The starting design is a nanobody that sits against its target, a DinB family protein from the Terrabacteria group, mainly by way of its CDR3 loop.

Target sequence: MFEFQADKQGHPEPPVAGDETATLLGSLERQRATFAWKCGGLDAASLQAKVGASSITLGGLLKHLALVEDNYFSGRLHGREPGPPWDTVDWEAEPDWEWHTAAEDSPEQLQMLWQDAVARSRSLVAEALAEGGLDQLARRTWPDGRAPSLRRILIDLIEEYARHVGHADLIRESVDGLTGEDPTDSPYPYEPPPSPGRA

Starting nanobody: EVQLVESGGGLVQPGGSLTLSCAASGFVSRANYMAWYRQAPGKKRELVAGVTRGGSTNYMDSVKGRFTISRDNAKNSVYLQMNSLRAEDTAVYYCAAWVFLGSFLLLDYWGQGTLVTVSS

The predicted pose of the binder on its target:
Amino acid sequence: MFEFQADKQGHPEPPVAGDETATLLGSLERQRATFAWKCGGLDAASLQAKVGASSITLGGLLKHLALVEDNYFSGRLHGREPGPPWDTVDWEAEPDWEWHTAAEDSPEQLQMLWQDAVARSRSLVAEALAEGGLDQLARRTWPDGRAPSLRRILIDLIEEYARHVGHADLIRESVDGLTGEDPTDSPYPYEPPPSPGRA
Amino acid sequence: EVQLVESGGGLVQPGGSLTLSCAASGFVSRANYMAWYRQAPGKKRELVAGVTRGGSTNYMDSVKGRFTISRDNAKNSVYLQMNSLRAEDTAVYYCAAWVFLGSFLLLDYWGQGTLVTVSS
């Protein structure tokens, strides 16, 4: 079983010197936790807020990342058929369906959709790690016969979250001024160590 | 539930012809790309021919000029016309389809296969 580390405020982070599996899973959990924080405690109007010319919303991100979670782990890794709500969508006719329909869901429905997808993903990743580890190939293939490993899927998802958390940062700040990387109002200052390398 | 059904395989003499058919149903009927693959005993599965929903085609070199892939979007079917058959064309032929889920994920679906035997 994986052990996730946390900072002083209980926010998940990867172990500083862990093995590859612990590092990848901890990094993904930190992204998930940060995303949840940036989307948390908001009403429907706030979840529909936009910044500038972009059509991206926090509600759309919740629905989109729920889709991404299920597609990567249930669909690609495990080869399962799409489940609700994805299995009723004509994706050719509506390629951005999750973005366009997010405003039709309540904040509670969007949060539950995303949280349920994350819970399924955790179980499916644990199964794959027990069977073939990070080298286990996805059951679905590309037309040229290639299939990604679990390692590659985890890295791709960390990148997906990192990009979208960046979107969420700017939208959330525009809604109520919330900033920062960690969910803390503590008067005790916490500064993470500087990144290795450059000045 | 089975979503891709092949038919048309059989025994044929060298120089003969066969037409393979594949009917897609359900979610797979919306496939962006459909193809025929084949696998001979002891060999890797290889792409024979593919066709996009818009009708663009591709073929492996050894079948160009002998095989023709076509697609009928109204019937959700893809066909492989195989002419001038050779012994080395003997294989199990699989229909396959790729569906985008949103703009970023590609899901693949496979039929059960149909045997083509070319022998004198």

Residues are numbered sequentially along each chain, with no antibody numbering scheme. In the binder's CDR3, Leu101 nestles among the target's Leu67, Asn71, Pro82 and Trp91, while Phe104 and Leu105 lie along the target stretch from His64 to Asn71. The binder's Trp98 and Asp108 hold the target loop running from Arg140 to Pro143, helped by Tyr33 and the framework residue Tyr37. From CDR1 and CDR2, Arg30 and Arg53 reach an acidic target loop at Asp90 and Glu92, respectively.

All structures and effects described here come from computation, not experiment. Each mutant is compared with its parent, the best design up to that point.

The first mutant is W98F, and its predicted affinity for the target falls sharply. In the parent, Trp98 rests against the target's Trp142 and Pro143 and hydrogen bonds to the backbone of Thr141. Phenylalanine is smaller and has no ring NH to donate, which may be why the mutant cannot be placed reliably on the target. Trp98 stays.

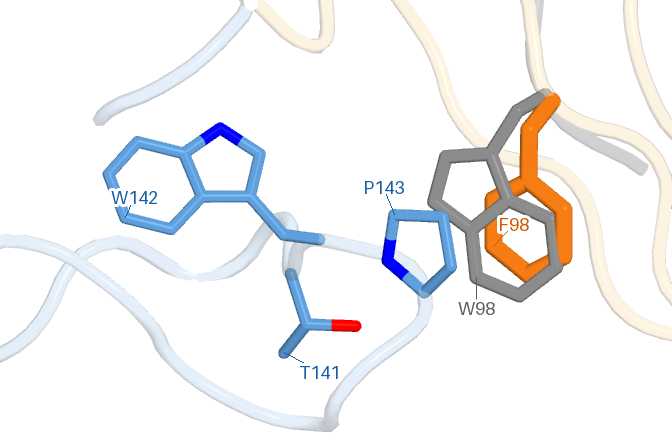
W98F laid onto the parent's pose beside target residues Thr141, Trp142 and Pro143, with the old side chain gray, the new one orange and the target's residues blue. In every panel, a dashed line is a polar contact in that particular model; a bond that most other predictions lack is treated as absent in the text.

The verdict on W98F+F104M+L107G is reduced binding in the prediction. Besides the tryptophan, this mutant gives up the ring that meets the target's His64 and Val68 and the leucine that lies against its Pro82 and Arg140. No convincing pose emerges, so the contacts cannot explain why the drop is milder than with W98F alone.

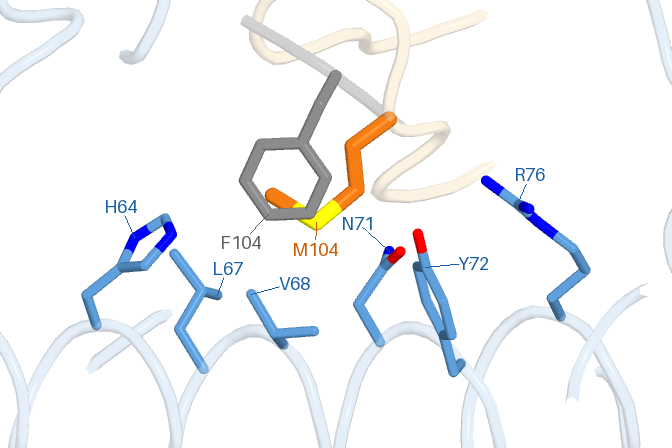
F104M with target residues His64, Val68, Asn71 and Tyr72.

According to the prediction, V28K makes the binder far better at holding the target. Val28 in CDR1 has no lasting contact, whereas the lysine grazes the target's Asp87, Val89 and Asp90. The pose shifts, and the binder's Arg30 leaves Asp90 for a salt bridge and a backbone hydrogen bond with the target's Glu92, while its Phe27 and Leu105 give up some packing. A positive charge plausibly suits this acidic loop, though the gain may owe as much to the new pose. This mutant becomes the parent.

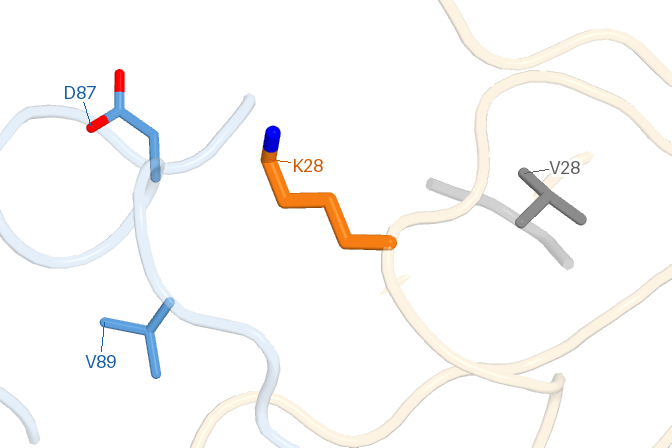
V28K near target residues Asp87 and Val89, with the old binder laid onto the new pose.

On this prediction, D108N would leave binding about the same. In the new parent, Asp108 leans on the target's Arg140 and forms a salt bridge with it, as well as a backbone hydrogen bond. Asparagine keeps only the backbone bond, which suggests that the charge pairing adds little. The parent is kept.

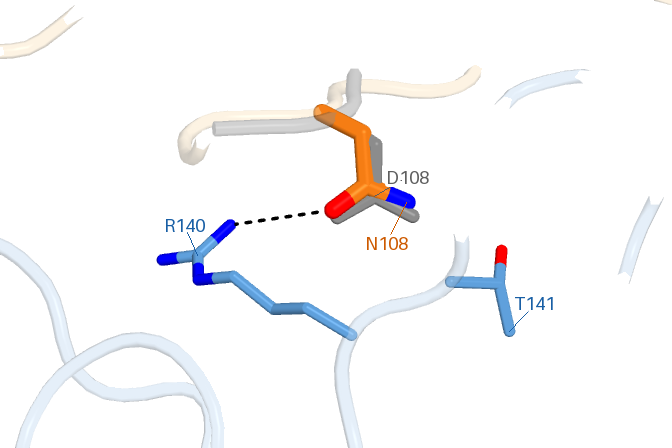
D108N with target residues Arg140 and Thr141.

With R30S+W98F+F104M, predicted affinity worsens. Serine loses the arginine's hold on the target's Glu92, and Phe98 reaches only Pro143 in the loop that tryptophan grips. Met104 still meets the target's Val68 and Tyr72 and adds a backbone hydrogen bond to Arg76. W98F is a suspect, given its showing alone, but the blame cannot be divided here.

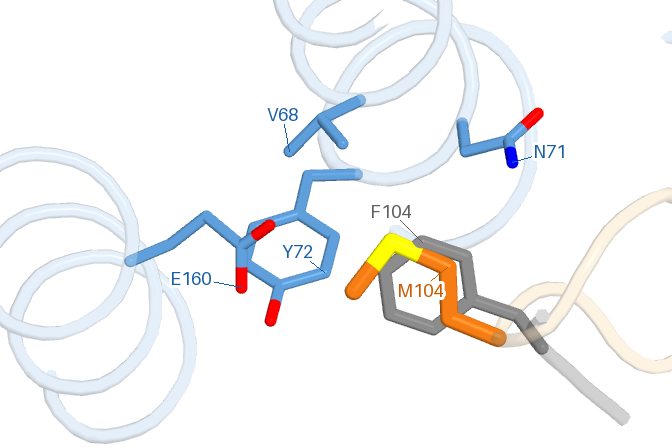
F104M among target residues Val68, Asn71, Tyr72 and Glu160.

The computed verdict on Y109N is greatly reduced binding. The binder's Tyr109 lies against the target's Glu81 and hydrogen bonds to it, while asparagine only skims that residue. Asparagine can form hydrogen bonds too, so what is missing is probably the reach and surface of the tyrosine ring.

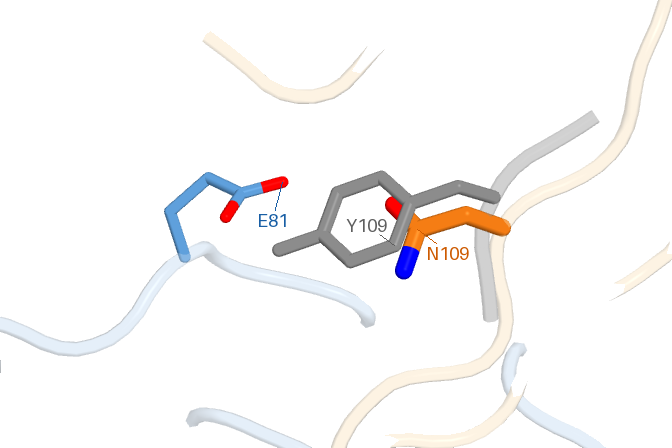
Y109N beside target residue Glu81.

According to the prediction, R30S+W98F+D108N makes the binder much worse at holding the target. Ser30 lets go of the target's Glu92, Phe98 loses Thr141 and Trp142, and Asn108 offers Arg140 a hydrogen bond with no salt bridge. Since D108N is tolerated alone, the other mutations are likelier causes, perhaps because they loosen two target loops at once.

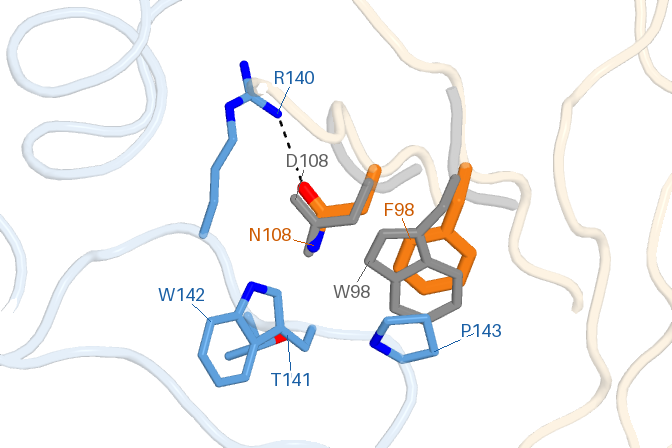
W98F and D108N along the target loop from Arg140 to Pro143.

As modelled, K28I+L101I+F104H would make binding far weaker. Ile28 has no lasting contact with the acidic loop, the pose shifts, and the binder's Arg30 swings from the target's Glu92 back to Asp90, undoing the move seen with V28K. The more polar His104 loses the phenylalanine's packing against the target's Val68, Asn71 and Tyr72. Ile101 preserves the leucine's contacts, so the trouble probably lies at position 28, position 104 or both.

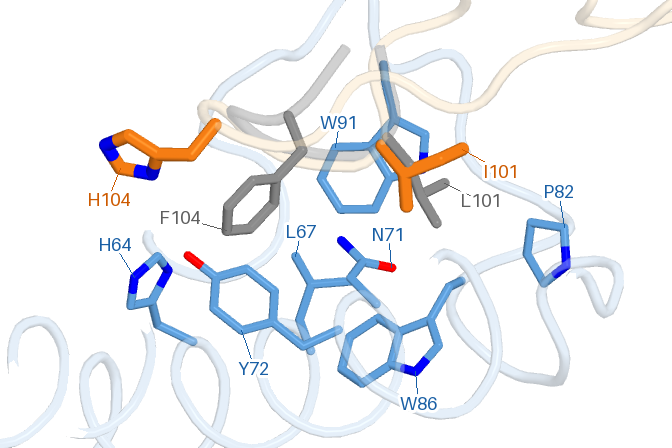
L101I and F104H with target residues including His64, Asn71, Tyr72, Pro82 and Trp91.

Next is D108G, for which predicted affinity drops. Glycine keeps the backbone hydrogen bond to the target's Arg140 and loses the salt bridge and packing, but so does the harmless D108N. A likelier cause is that glycine makes CDR3 more flexible. In keeping with that, nearby binder residues rearrange, and Leu105 loses its backbone hydrogen bond to the target's Arg76.

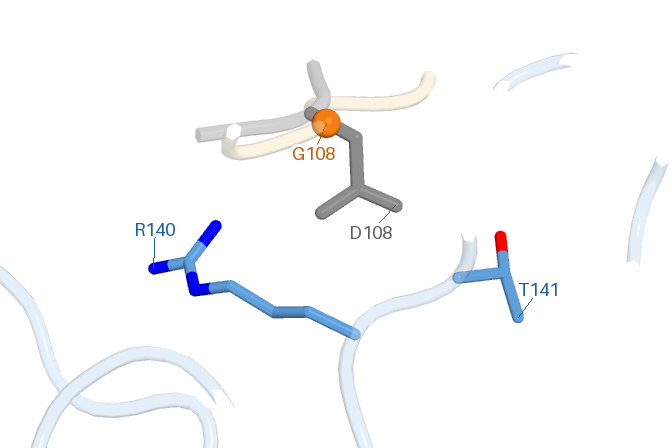
D108G with target residues Arg140 and Thr141.

The verdict on R30Y+R53Y+L101I is improved predicted binding. Tyr30 lies against the target's Glu92 and hydrogen bonds to its backbone, Tyr53 has no regular partner, and Ile101 keeps the leucine's contacts with the target's Asn71, Pro82 and Trp91. The arginine salt bridges to Glu92 disappear, as does the hydrogen bond from the binder's Trp98. In exchange, Lys28 now bonds to the backbone of the target's Asp87 and rests on Val89, and the binder's Ser29 bonds to the target's Asp90. A closer fit of CDR1 may explain the gain, though no single mutation can take the credit. All three are carried forward, with V28K, as the new parent.

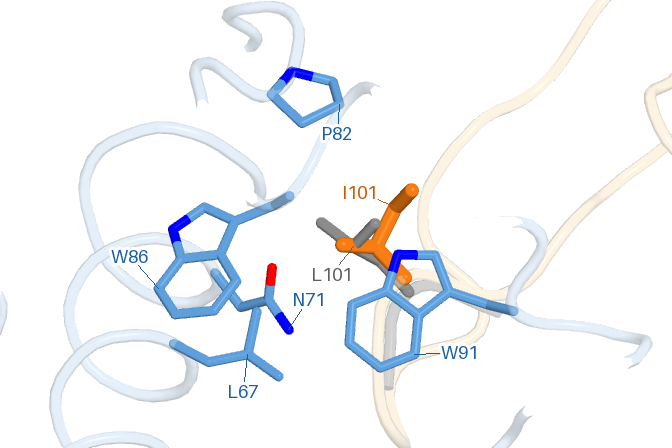
L101I among target residues Leu67, Asn71, Pro82, Trp86 and Trp91.

According to the prediction, S29P+L105D+L106N leaves the binder far worse at holding the target. The mutant finds no dependable pose, so only the parent offers clues. There, Ser29 bonds to the target's Asp90, the backbone of Leu105 bonds to its Arg76, and Leu106 fits among its Asn71, Gly75, Arg76 and Arg140. Proline removes a hydrogen bond donor and constrains CDR1, while the small polar replacements probably cannot fill the leucines' place.

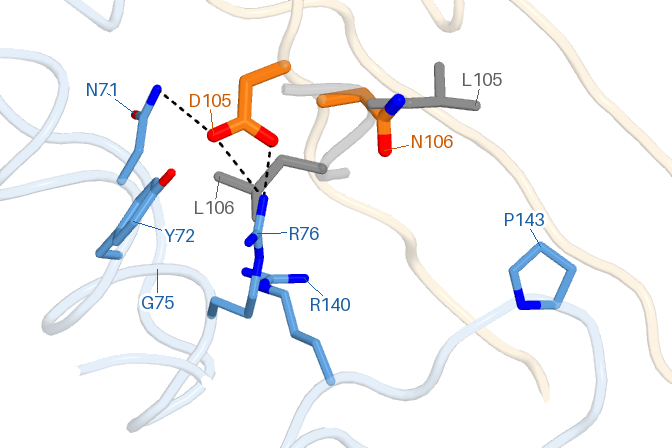
L105D and L106N with target residues including Asn71, Gly75, Arg76 and Arg140.

On this prediction, W98F+F104T+L106Q would make binding much weaker. Phe98 again meets only the target's Pro143, and Gln106 slips out of the leucine's niche to brush the Arg140 loop. Thr104 gains hydrogen bonds to the target's Asn71 and Arg76, but CDR1 loses contacts with Val89 and Asp90. Because Trp98 makes no hydrogen bond in this parent, any cost at that position probably reflects the smaller ring.

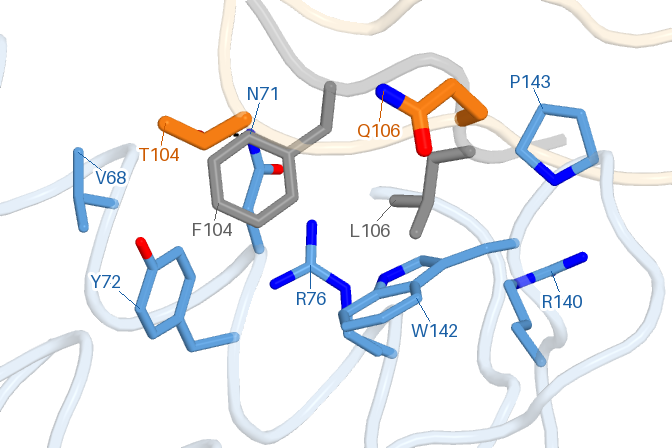
F104T and L106Q with target residues including Asn71, Tyr72, Arg76, Arg140 and Trp142.

With K28L+Y30F+V99A, predicted affinity is roughly maintained. Leu28 and Phe30 lose their predecessors' hydrogen bonds but still rest against the target's Asp90 and Glu92, respectively. Ala99 scarcely reaches Glu92, while the binder's Phe104 regains the target's Val68. In this setting, a positive charge at position 28 appears dispensable, perhaps because packing compensates. The parent stays.

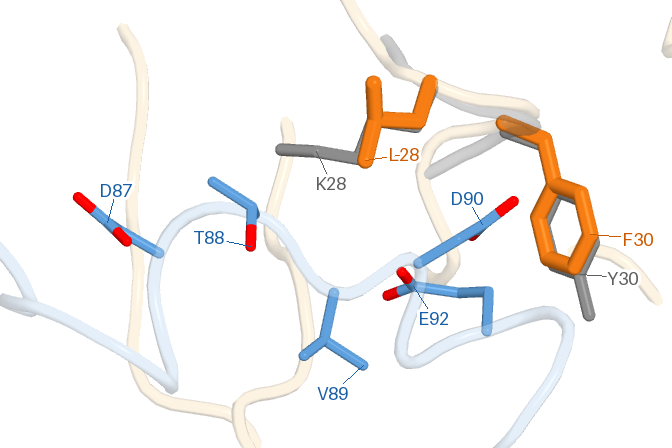
K28L and Y30F beside target residues Asp87, Thr88, Val89, Asp90 and Glu92.

The modelled verdict on G102V is severely reduced binding. The binder's Gly102 sits just within reach of the target's Leu67, Asn71 and Trp91, and with valine there the pose becomes uncertain. There may be no room for a branched side chain, or CDR3 may need a backbone turn that favors glycine. Light contact does not mean a position is free to change.

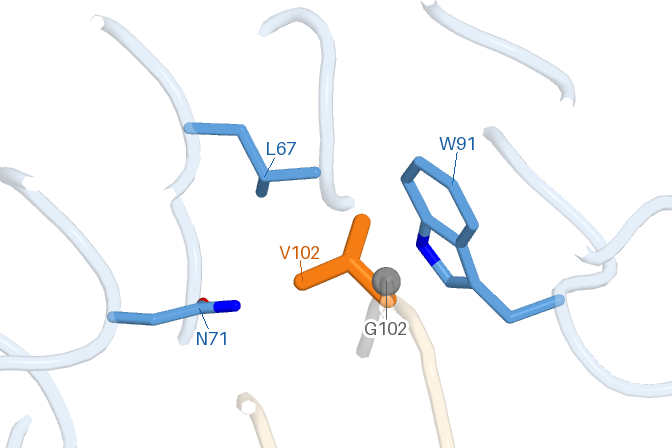
G102V laid onto the parent's pose near target residues Leu67, Asn71 and Trp91.

According to the prediction, I101F+L106Y+L107E makes the binder much less able to hold the target. In the parent, Ile101 and Leu106 both pack around the target's Asn71, and Leu107 lies on its Pro82. Aromatic rings may overcrowd the first two sites, and glutamate brings a negative charge to a nonpolar contact next to the target's Glu81. With no trustworthy pose for the mutant, these remain guesses.

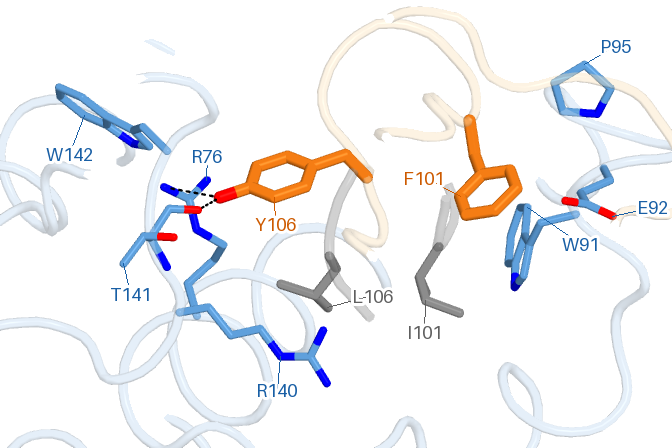
I101F and L106Y with target residues including Arg76, Trp91, Glu92, Arg140 and Trp142.

The best design overall is V28K+R30Y+R53Y+L101I, which has a confidently modelled interface and is predicted to bind far better than the start.

Final nanobody: EVQLVESGGGLVQPGGSLTLSCAASGFKSYANYMAWYRQAPGKKRELVAGVTYGGSTNYMDSVKGRFTISRDNAKNSVYLQMNSLRAEDTAVYYCAAWVFIGSFLLLDYWGQGTLVTVSS

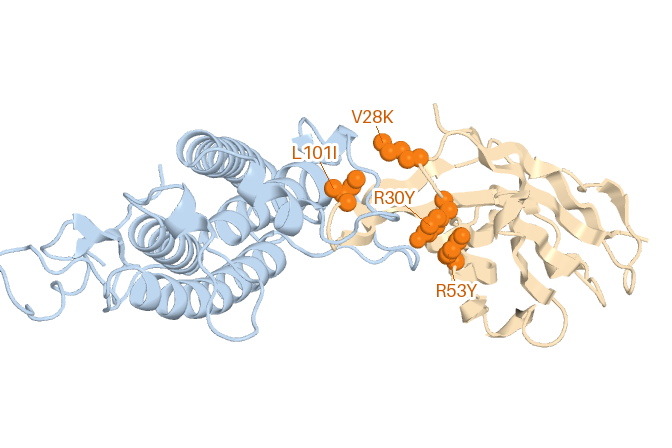
The whole final complex, with the target pale blue, the binder pale orange and the side chains that differ from the start as orange spheres.

Against this target, the predictions favor a largely hydrophobic CDR3 with carefully sized side chains. That means tryptophan at 98 to span the target's Thr141 to Pro143, leucine or isoleucine at 101 against its Asn71, Pro82 and Trp91, and glycine at 102. The binder's Phe104 and leucines 105 to 107 are best kept, although they are changed only in combinations. Position 108 takes aspartate or asparagine opposite the target's Arg140. Tyrosine is strongly preferred to asparagine at 109, even though it is not among the final model's main contacts.

In CDR1, the predictions favor side chains that fit closely against the target's loop from Asp87 to Glu92. Lys28 and Tyr30 do so in the best design, and leucine and phenylalanine do about as well alongside V99A, so fit may matter more than charge. The changes to avoid are a smaller ring at 98, valine at 102, glycine at 108, and combinations that put polar or oversized residues into the hydrophobic stretch of CDR3.